Mutating a nanobody against a Bacteroidota acylphosphatase

The target is an acylphosphatase from Bacteroidota: MVYAIKLHIEGKVQGVNYRYSAMQQAISLQLCGWVKNNADGTVSAHVEGPKEIVELFITWCKQGPSDAQVLHVEIENAEPENFSEFKIIR

The starting nanobody, numbered sequentially rather than by an antibody scheme: QVQLQESGGGLVQPGGSLRLSCSASGSSFSRYVMGWYRQALGKQRELVANITSSDFTYYIDSVKGRFTISRDNAKNMVYLQMNSLKPEDTAVYFCNAFRLSDSGIPTLLEYWGQGTQVTVSS

Predicted structure:
Amino acid sequence: MVYAIKLHIEGKVQGVNYRYSAMQQAISLQLCGWVKNNADGTVSAHVEGPKEIVELFITWCKQGPSDAQVLHVEIENAEPENFSEFKIIR
Amino acid sequence: QVQLQESGGGLVQPGGSLRLSCSASGSSFSRYVMGWYRQALGKQRELVANITSSDFTYYIDSVKGRFTISRDNAKNMVYLQMNSLKPEDTAVYFCNAFRLSDSGIPTLLEYWGQGTQVTVSS
Repeated sequence: MVYAIKLHIEGKVQGVNYRYSAMQQAISLQLCGWVKNNADGTVSAHVEGPKEIVELFITWCKQGPSDAQVLHVEIENAEPENFSEFKIIR
Repeated sequence: QVQLQESGGGLVQPGGSLRLSCSASGSSFSRYVMGWYRQALGKQRELVANITSSDFTYYIDSVKGRFTISRDNAKNMVYLQMNSLKPEDTAVYFCNAFRLSDSGIPTLLEYWGQGTQVTVSS
């Protein structure tokens, strides 16, 4: 069963290795999808996998890497697109 | 709704060990991602470890190999075994329960304990 969501992450989250760290986290958890920087300084992600593993990923996203300062994580429904990997995208 | 109570904190010398316990009350304990966070004086609260309902675990790098999170769904308990403790592990440790709601727009369901102090000093 594939669970899919989108995340919108606000705070000091660009220029602090957030996207790379998120990708490494997702790969270690065997999740698929993508992460990107937005022009407004926020980060967006789409993540797919078992619900409890997606939940675990969200708890990491709320923390981020050590130089990040995450102020808010917004969650939206997403349709599964059945990605075969997790990538940083533009 | 979940209520969480931590115990097992205390004073320990560097290199020592402590085991923290978190008792959970309320329905559906087994469906939550359980976790331990810590907050040192003057710092932001940080994740330490998580464990899913299926016993998948995550640890931050600074505690890997020294700390072990576990759960006992029959007793509604979560544990953090802390070995090889260092002064930088000194903090208030909080138990956390987290999940997304099952239906509709996903909603974060998150609950916190009140914390237990761990102090590592010679």

All structures and outcomes here come from computation, not from experiment.

1. Y58N replaces a CDR2 tyrosine that rests against the target's Gln25 and Leu56. In the model, the mutation appears to boost binding, and this variant becomes the parent sequence. Asn58 only grazes Gln25, so new contacts don't explain the gain; the bulky ring may simply have been an awkward fit.

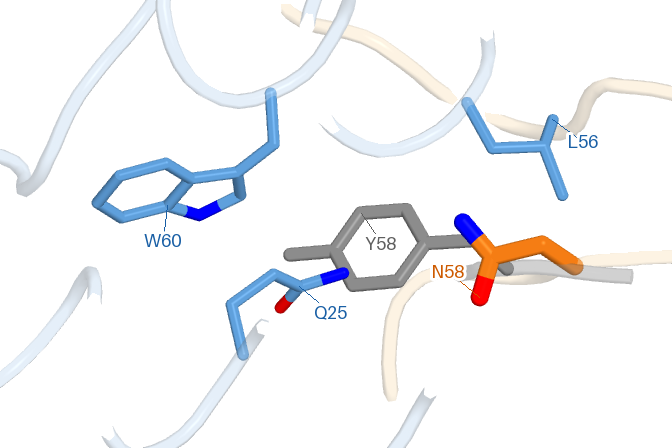
Y58N, with the old side chain in gray, the new one in orange, and target Gln25, Leu56 and Trp60 in blue. The close-ups each come from a single predicted structure, whose polar contacts are dashed; some don't hold up in repeat predictions, and the text doesn't count them.

2. F56Y+L108I changes CDR2's Phe56, which lies against target Leu29, Ile53 and Leu56, and CDR3's Leu108, which touches target Ile75. This binder is a stronger predicted hit than the parent sequence and takes its place. Both new residues keep those partners, and binder Phe98 now reaches target Lys62. The fit may be subtly better, but neither mutation can take sole credit.

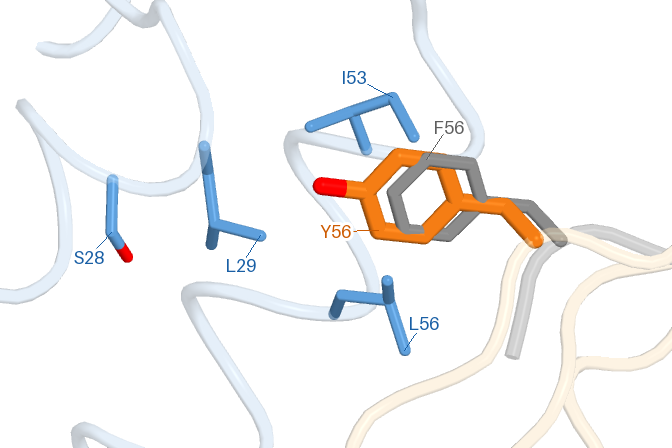
F56Y beside target Ser28, Leu29, Ile53 and Leu56.

3. Y56M+F98L swaps out two binder rings: Tyr56, on that same hydrophobic patch, and CDR3's Phe98, which spans Glu55, Ile58, Thr59 and Lys62 on a target helix. Modelled binding is looser, so the parent sequence stays. Met56 loses target Leu29, and Leu98 loses Glu55 and Ile58, suggesting that the rings cover this surface better.

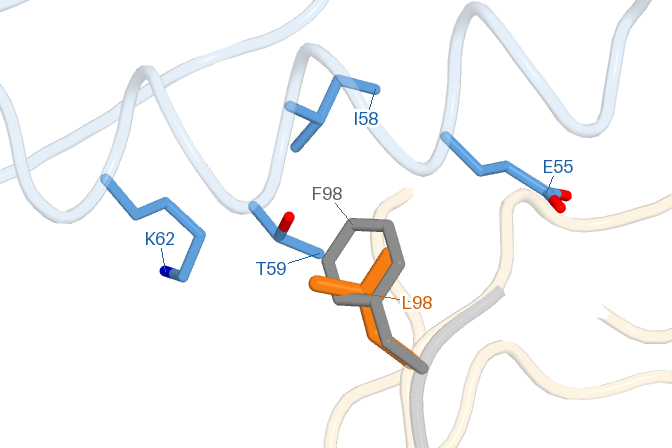
F98L beside target Glu55, Ile58, Thr59 and Lys62.

4. V33N+S101Y alters CDR1's Val33, which brushes target Glu52, Glu55 and Leu56, and CDR3's Ser101, whose backbone hydrogen-bonds to target Lys51. The pair is predicted to reduce affinity sharply and is dropped. No reliable binding arrangement emerges, so contacts can't show which mutation is responsible.

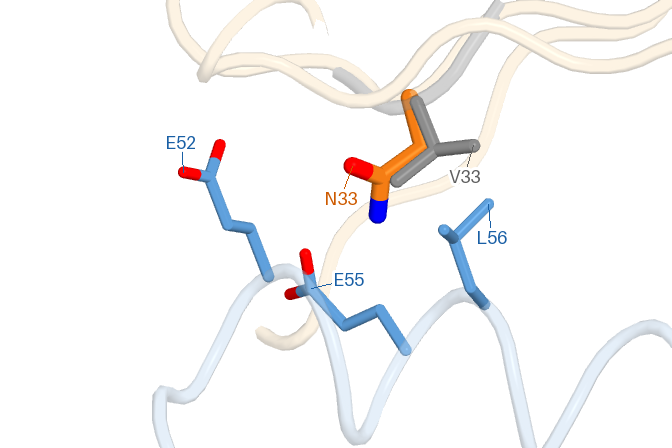
V33N overlaid on the parent's pose, near target Glu52, Glu55 and Leu56.

5. S101D+D102Q+I105Q+P106L reworks CDR3. Ser101 and Asp102 hold target Lys51, the latter by a salt bridge, while Ile105 skims target Ile75 and Asn77, and Pro106 sits on Ile75. In predicted binding, the variant roughly matches the parent sequence, which is retained. Asp101 and Gln105 find no lasting partner, but Gln102 hydrogen-bonds to target Tyr3, and Leu106 spreads over target Ile5, Ile75, Glu76 and Asn77. These gains may offset the lost links to Lys51.

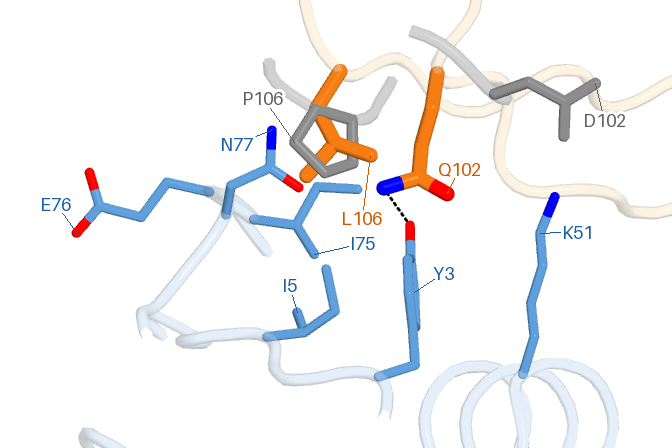
P106L and D102Q with target Tyr3, Ile5, Lys51, Ile75, Glu76 and Asn77.

6. Y56F+D102G takes the hydroxyl off Tyr56, next to target Leu29, Ile53 and Leu56, and removes the aspartate paired with target Lys51. Computationally, this appears to compromise binding severely, and the variant is discarded with no dependable pose. Earlier designs tolerate Phe56, so suspicion falls on Gly102, which may make CDR3 too flexible.

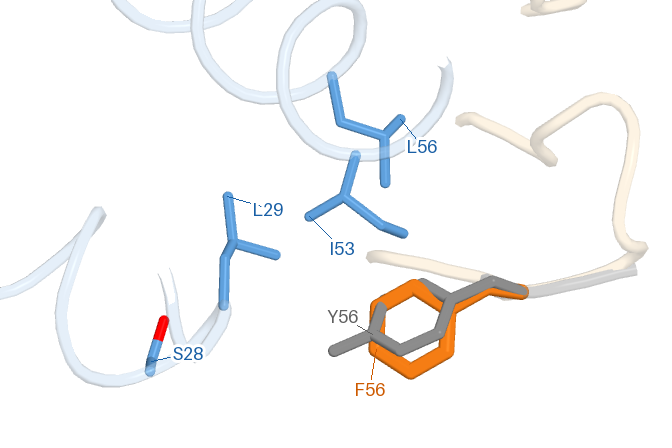
Y56F overlaid on the parent's pose, near target Ser28, Leu29, Ile53 and Leu56.

7. N50I+T52N changes two CDR2 residues that touch target Leu56: Asn50 also hydrogen-bonds to target Thr59, and Thr52 to target Glu52. The result is a far weaker predicted hit than the parent sequence and is set aside. Its placement is uncertain, but isoleucine's side chain cannot hydrogen-bond, so a disrupted polar network is a plausible cause.

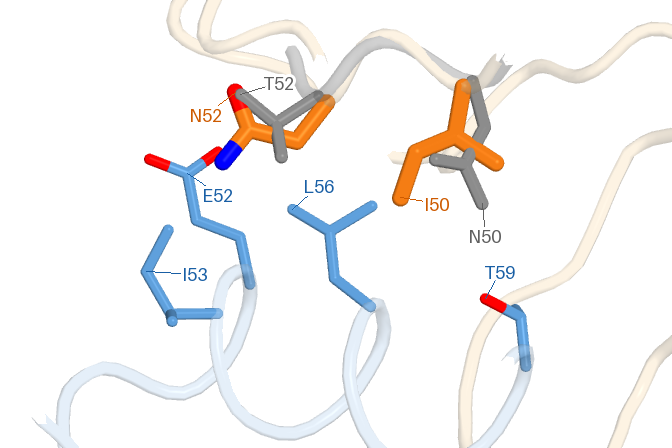
T52N and N50I overlaid on the parent's pose, near target Glu52, Ile53, Leu56 and Thr59.

8. V33S+D102T puts small hydroxyl residues in place of Val33, lightly touching target Glu52, Glu55 and Leu56, and Asp102, the partner of target Lys51. Computed binding is much looser, and neither mutation is kept. The nanobody docks differently, with Ser33 against target Gln30 and Thr102 making no stable contact. One or both original residues probably support the parent's orientation.

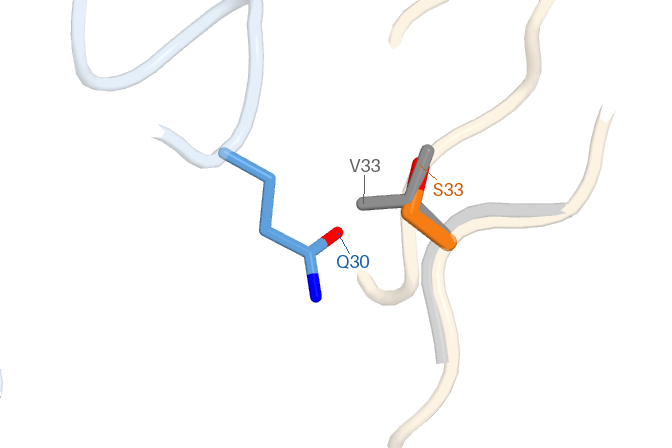
V33S near target Gln30, with the parent overlaid on the variant's pose.

9. T52H+S53Y puts rings at two CDR2 positions that both hydrogen-bond to target Glu52. Affinity is predicted to fall steeply, and the parent sequence stands. His52 bonds to the Glu52 backbone and Tyr53 to target Glu55, but binder Asn50 and Ser54 lose their hydrogen bonds to target Thr59 and Glu52. The added bulk seems to unseat neighbouring residues.

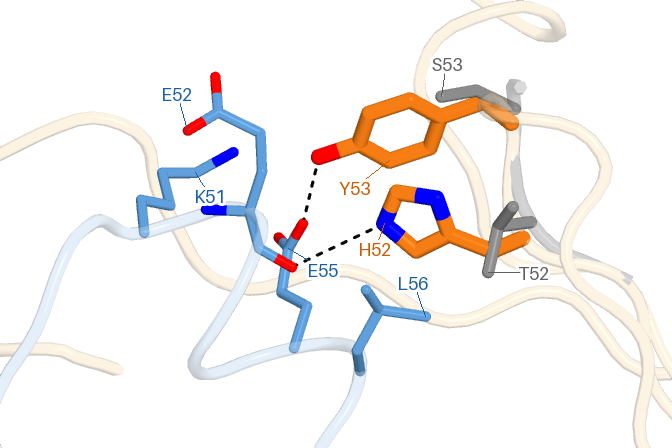
T52H and S53Y near target Lys51, Glu52, Glu55 and Leu56, with the parent overlaid on the variant's pose.

10. F98W+D102E+P106L+E110D changes Phe98 on the target helix, Pro106 on target Ile75, and the two acids paired with target Lys51 and Lys62. In the prediction, this set badly underperforms the parent sequence and is rejected. Trp98 hydrogen-bonds to target Thr59, Leu106 adds target Glu76 and Asn77, and Asp110 keeps its salt bridge. Glu102 loses its bridge, which may contribute, though variant 5 absorbs that loss.

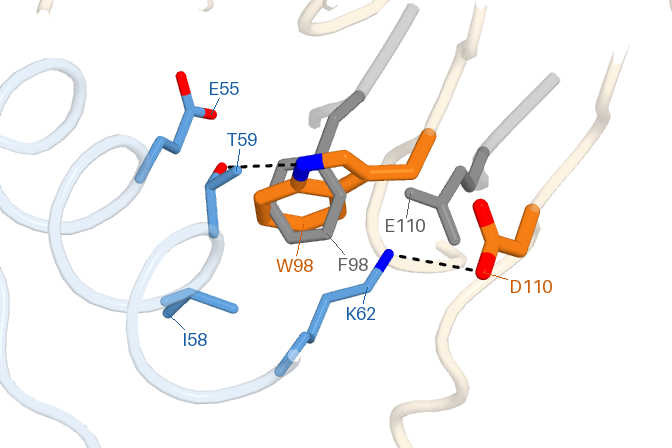
F98W and E110D with target Glu55, Ile58, Thr59 and Lys62.

11. N58T+F98N+L100H+D102W replaces Asn58 near target Gln25, Phe98 on the helix, Asp102 at target Lys51, and Leu100, which nestles among target Tyr3, Glu55, Ile58 and Ile75. As modelled, the set appears to damage binding heavily and goes no further. There is no trustworthy pose to inspect, but polar residues at 98 and 100 may suit the greasy surface around Ile58 poorly.

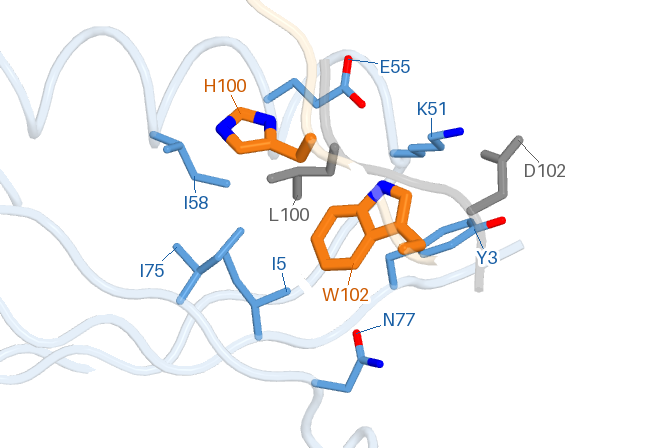
L100H and D102W with target Tyr3, Ile5, Lys51, Glu55, Ile58, Ile75 and Asn77.

12. V33Y+N58Y places tyrosines at two lightly engaged positions, Val33 by target Glu52, Glu55 and Leu56, and Asn58 by target Gln25. This binder is a much weaker predicted hit than the parent sequence and is dropped without a convincing pose. The starting design docks with Tyr58, so crowding by Tyr33 is the likelier main cause.

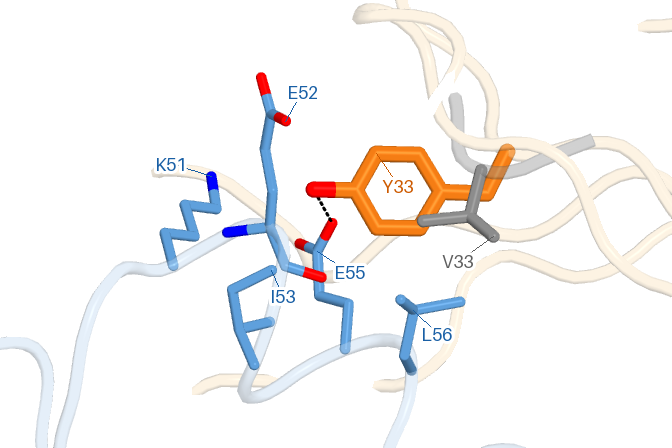
V33Y with target Lys51, Glu52, Ile53, Glu55 and Leu56.

13. F98A trims to a methyl group the side chain lying across target Glu55, Ile58, Thr59 and Lys62. On its own, it produces far looser computed binding, so Phe98 stays. Ala98 retains only a faint contact with Thr59, and binder Leu100 loses its backbone hydrogen bond to target Lys51. The ring probably both covers the helix and helps position CDR3.

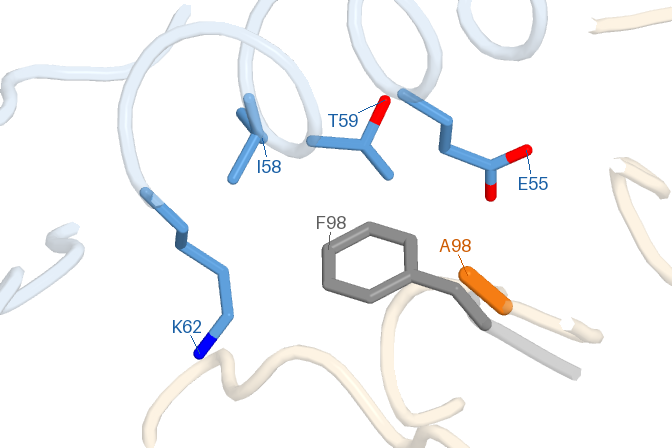
F98A beside target Glu55, Ile58, Thr59 and Lys62.

14. N58H+L100Y changes Asn58, just within reach of target Gln25, and Leu100, tucked among target Tyr3, Glu55, Ile58 and Ile75. The pair is predicted to reduce affinity greatly and is not kept. The model cannot place this variant reliably. Tyrosine may be too large for the leucine's niche, although His58 could share the blame.

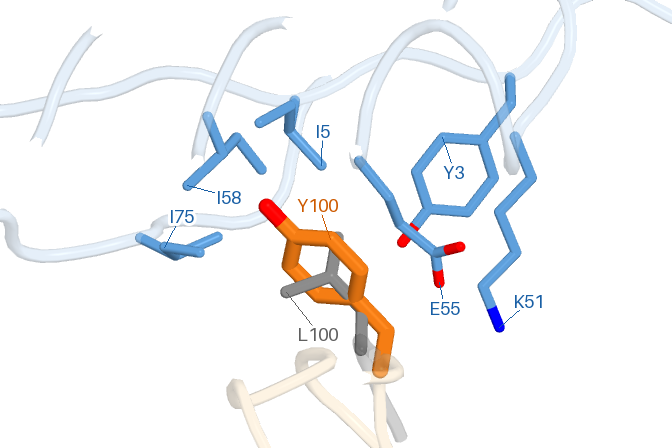
L100Y overlaid on the parent's pose, near target Tyr3, Ile5, Lys51, Glu55, Ile58 and Ile75.

15. N58D+F98W+G104R+P106L changes Phe98 on the helix and Pro106 on target Ile75, along with Asn58 and Gly104, which skim target Gln25 and Asn77 respectively. In predicted binding, the set outperforms the parent sequence and replaces it. Asp58 hydrogen-bonds to Gln25 and touches target Leu56. Trp98 covers target Glu55, Ile58 and Lys62 while hydrogen-bonding to Thr59. Leu106 extends along target Ile75, Glu76 and Asn77, whereas Arg104 has no consistent partner. Variant 10 also carries F98W+P106L, so the accompanying mutations evidently separate the two outcomes.

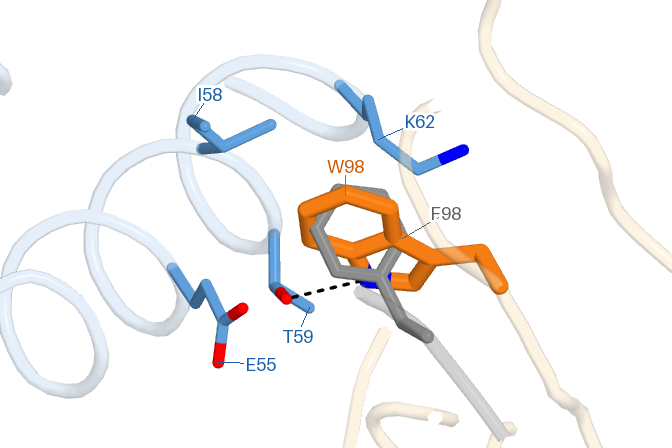
F98W beside target Glu55, Ile58, Thr59 and Lys62.

16. W98L exchanges the tryptophan that covers target Glu55, Ile58 and Lys62 and bonds to Thr59. In the model, it appears to compromise binding severely, so Trp98 remains. Leu98 still touches all four residues but cannot form the hydrogen bond. Together with variants 3 and 13, this suggests that the site rewards a broad aromatic face.

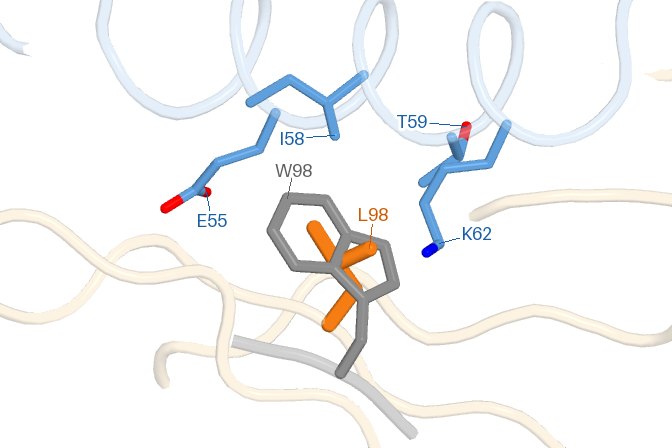
W98L beside target Glu55, Ile58, Thr59 and Lys62.

The best design is variant 15, which carries F56Y+Y58D+F98W+G104R+P106L+L108I and is predicted to bind far better than the starting nanobody.

Its sequence: QVQLQESGGGLVQPGGSLRLSCSASGSSFSRYVMGWYRQALGKQRELVANITSSDYTDYIDSVKGRFTISRDNAKNMVYLQMNSLKPEDTAVYFCNAWRLSDSRILTILEYWGQGTQVTVSS

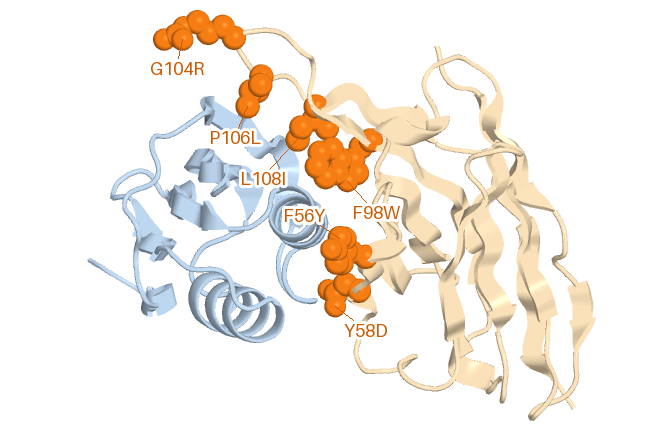
The final complex, with the target in pale blue, the binder in pale orange, and side chains that differ from the start as orange spheres.

So what does this target want? The predictions favor a binder that grips its helix from Glu52 to Gln63 and lays CDR3 over the strand around Ile75. The clearest evidence is for an aromatic residue at binder position 98. Around it, the best design uses aliphatic Leu100, Leu106 and Ile108 against target Ile75, and Glu110 against target Lys62. In CDR2, the predictions favor small hydrogen-bonding residues at 50 and 52 to 54, facing target Thr59 and Glu52, with a ring at 56 and asparagine or aspartate at 58.

They disfavor shrinking binder residue 98. Less certainly, since these mutations come in combinations, they also disfavor replacing the binder's Val33 or putting rings at 52, 53 or 100. Binder Asp102 is safest left alone: its salt bridge seems dispensable, yet all but one of the variants that replace it fare far worse in the model.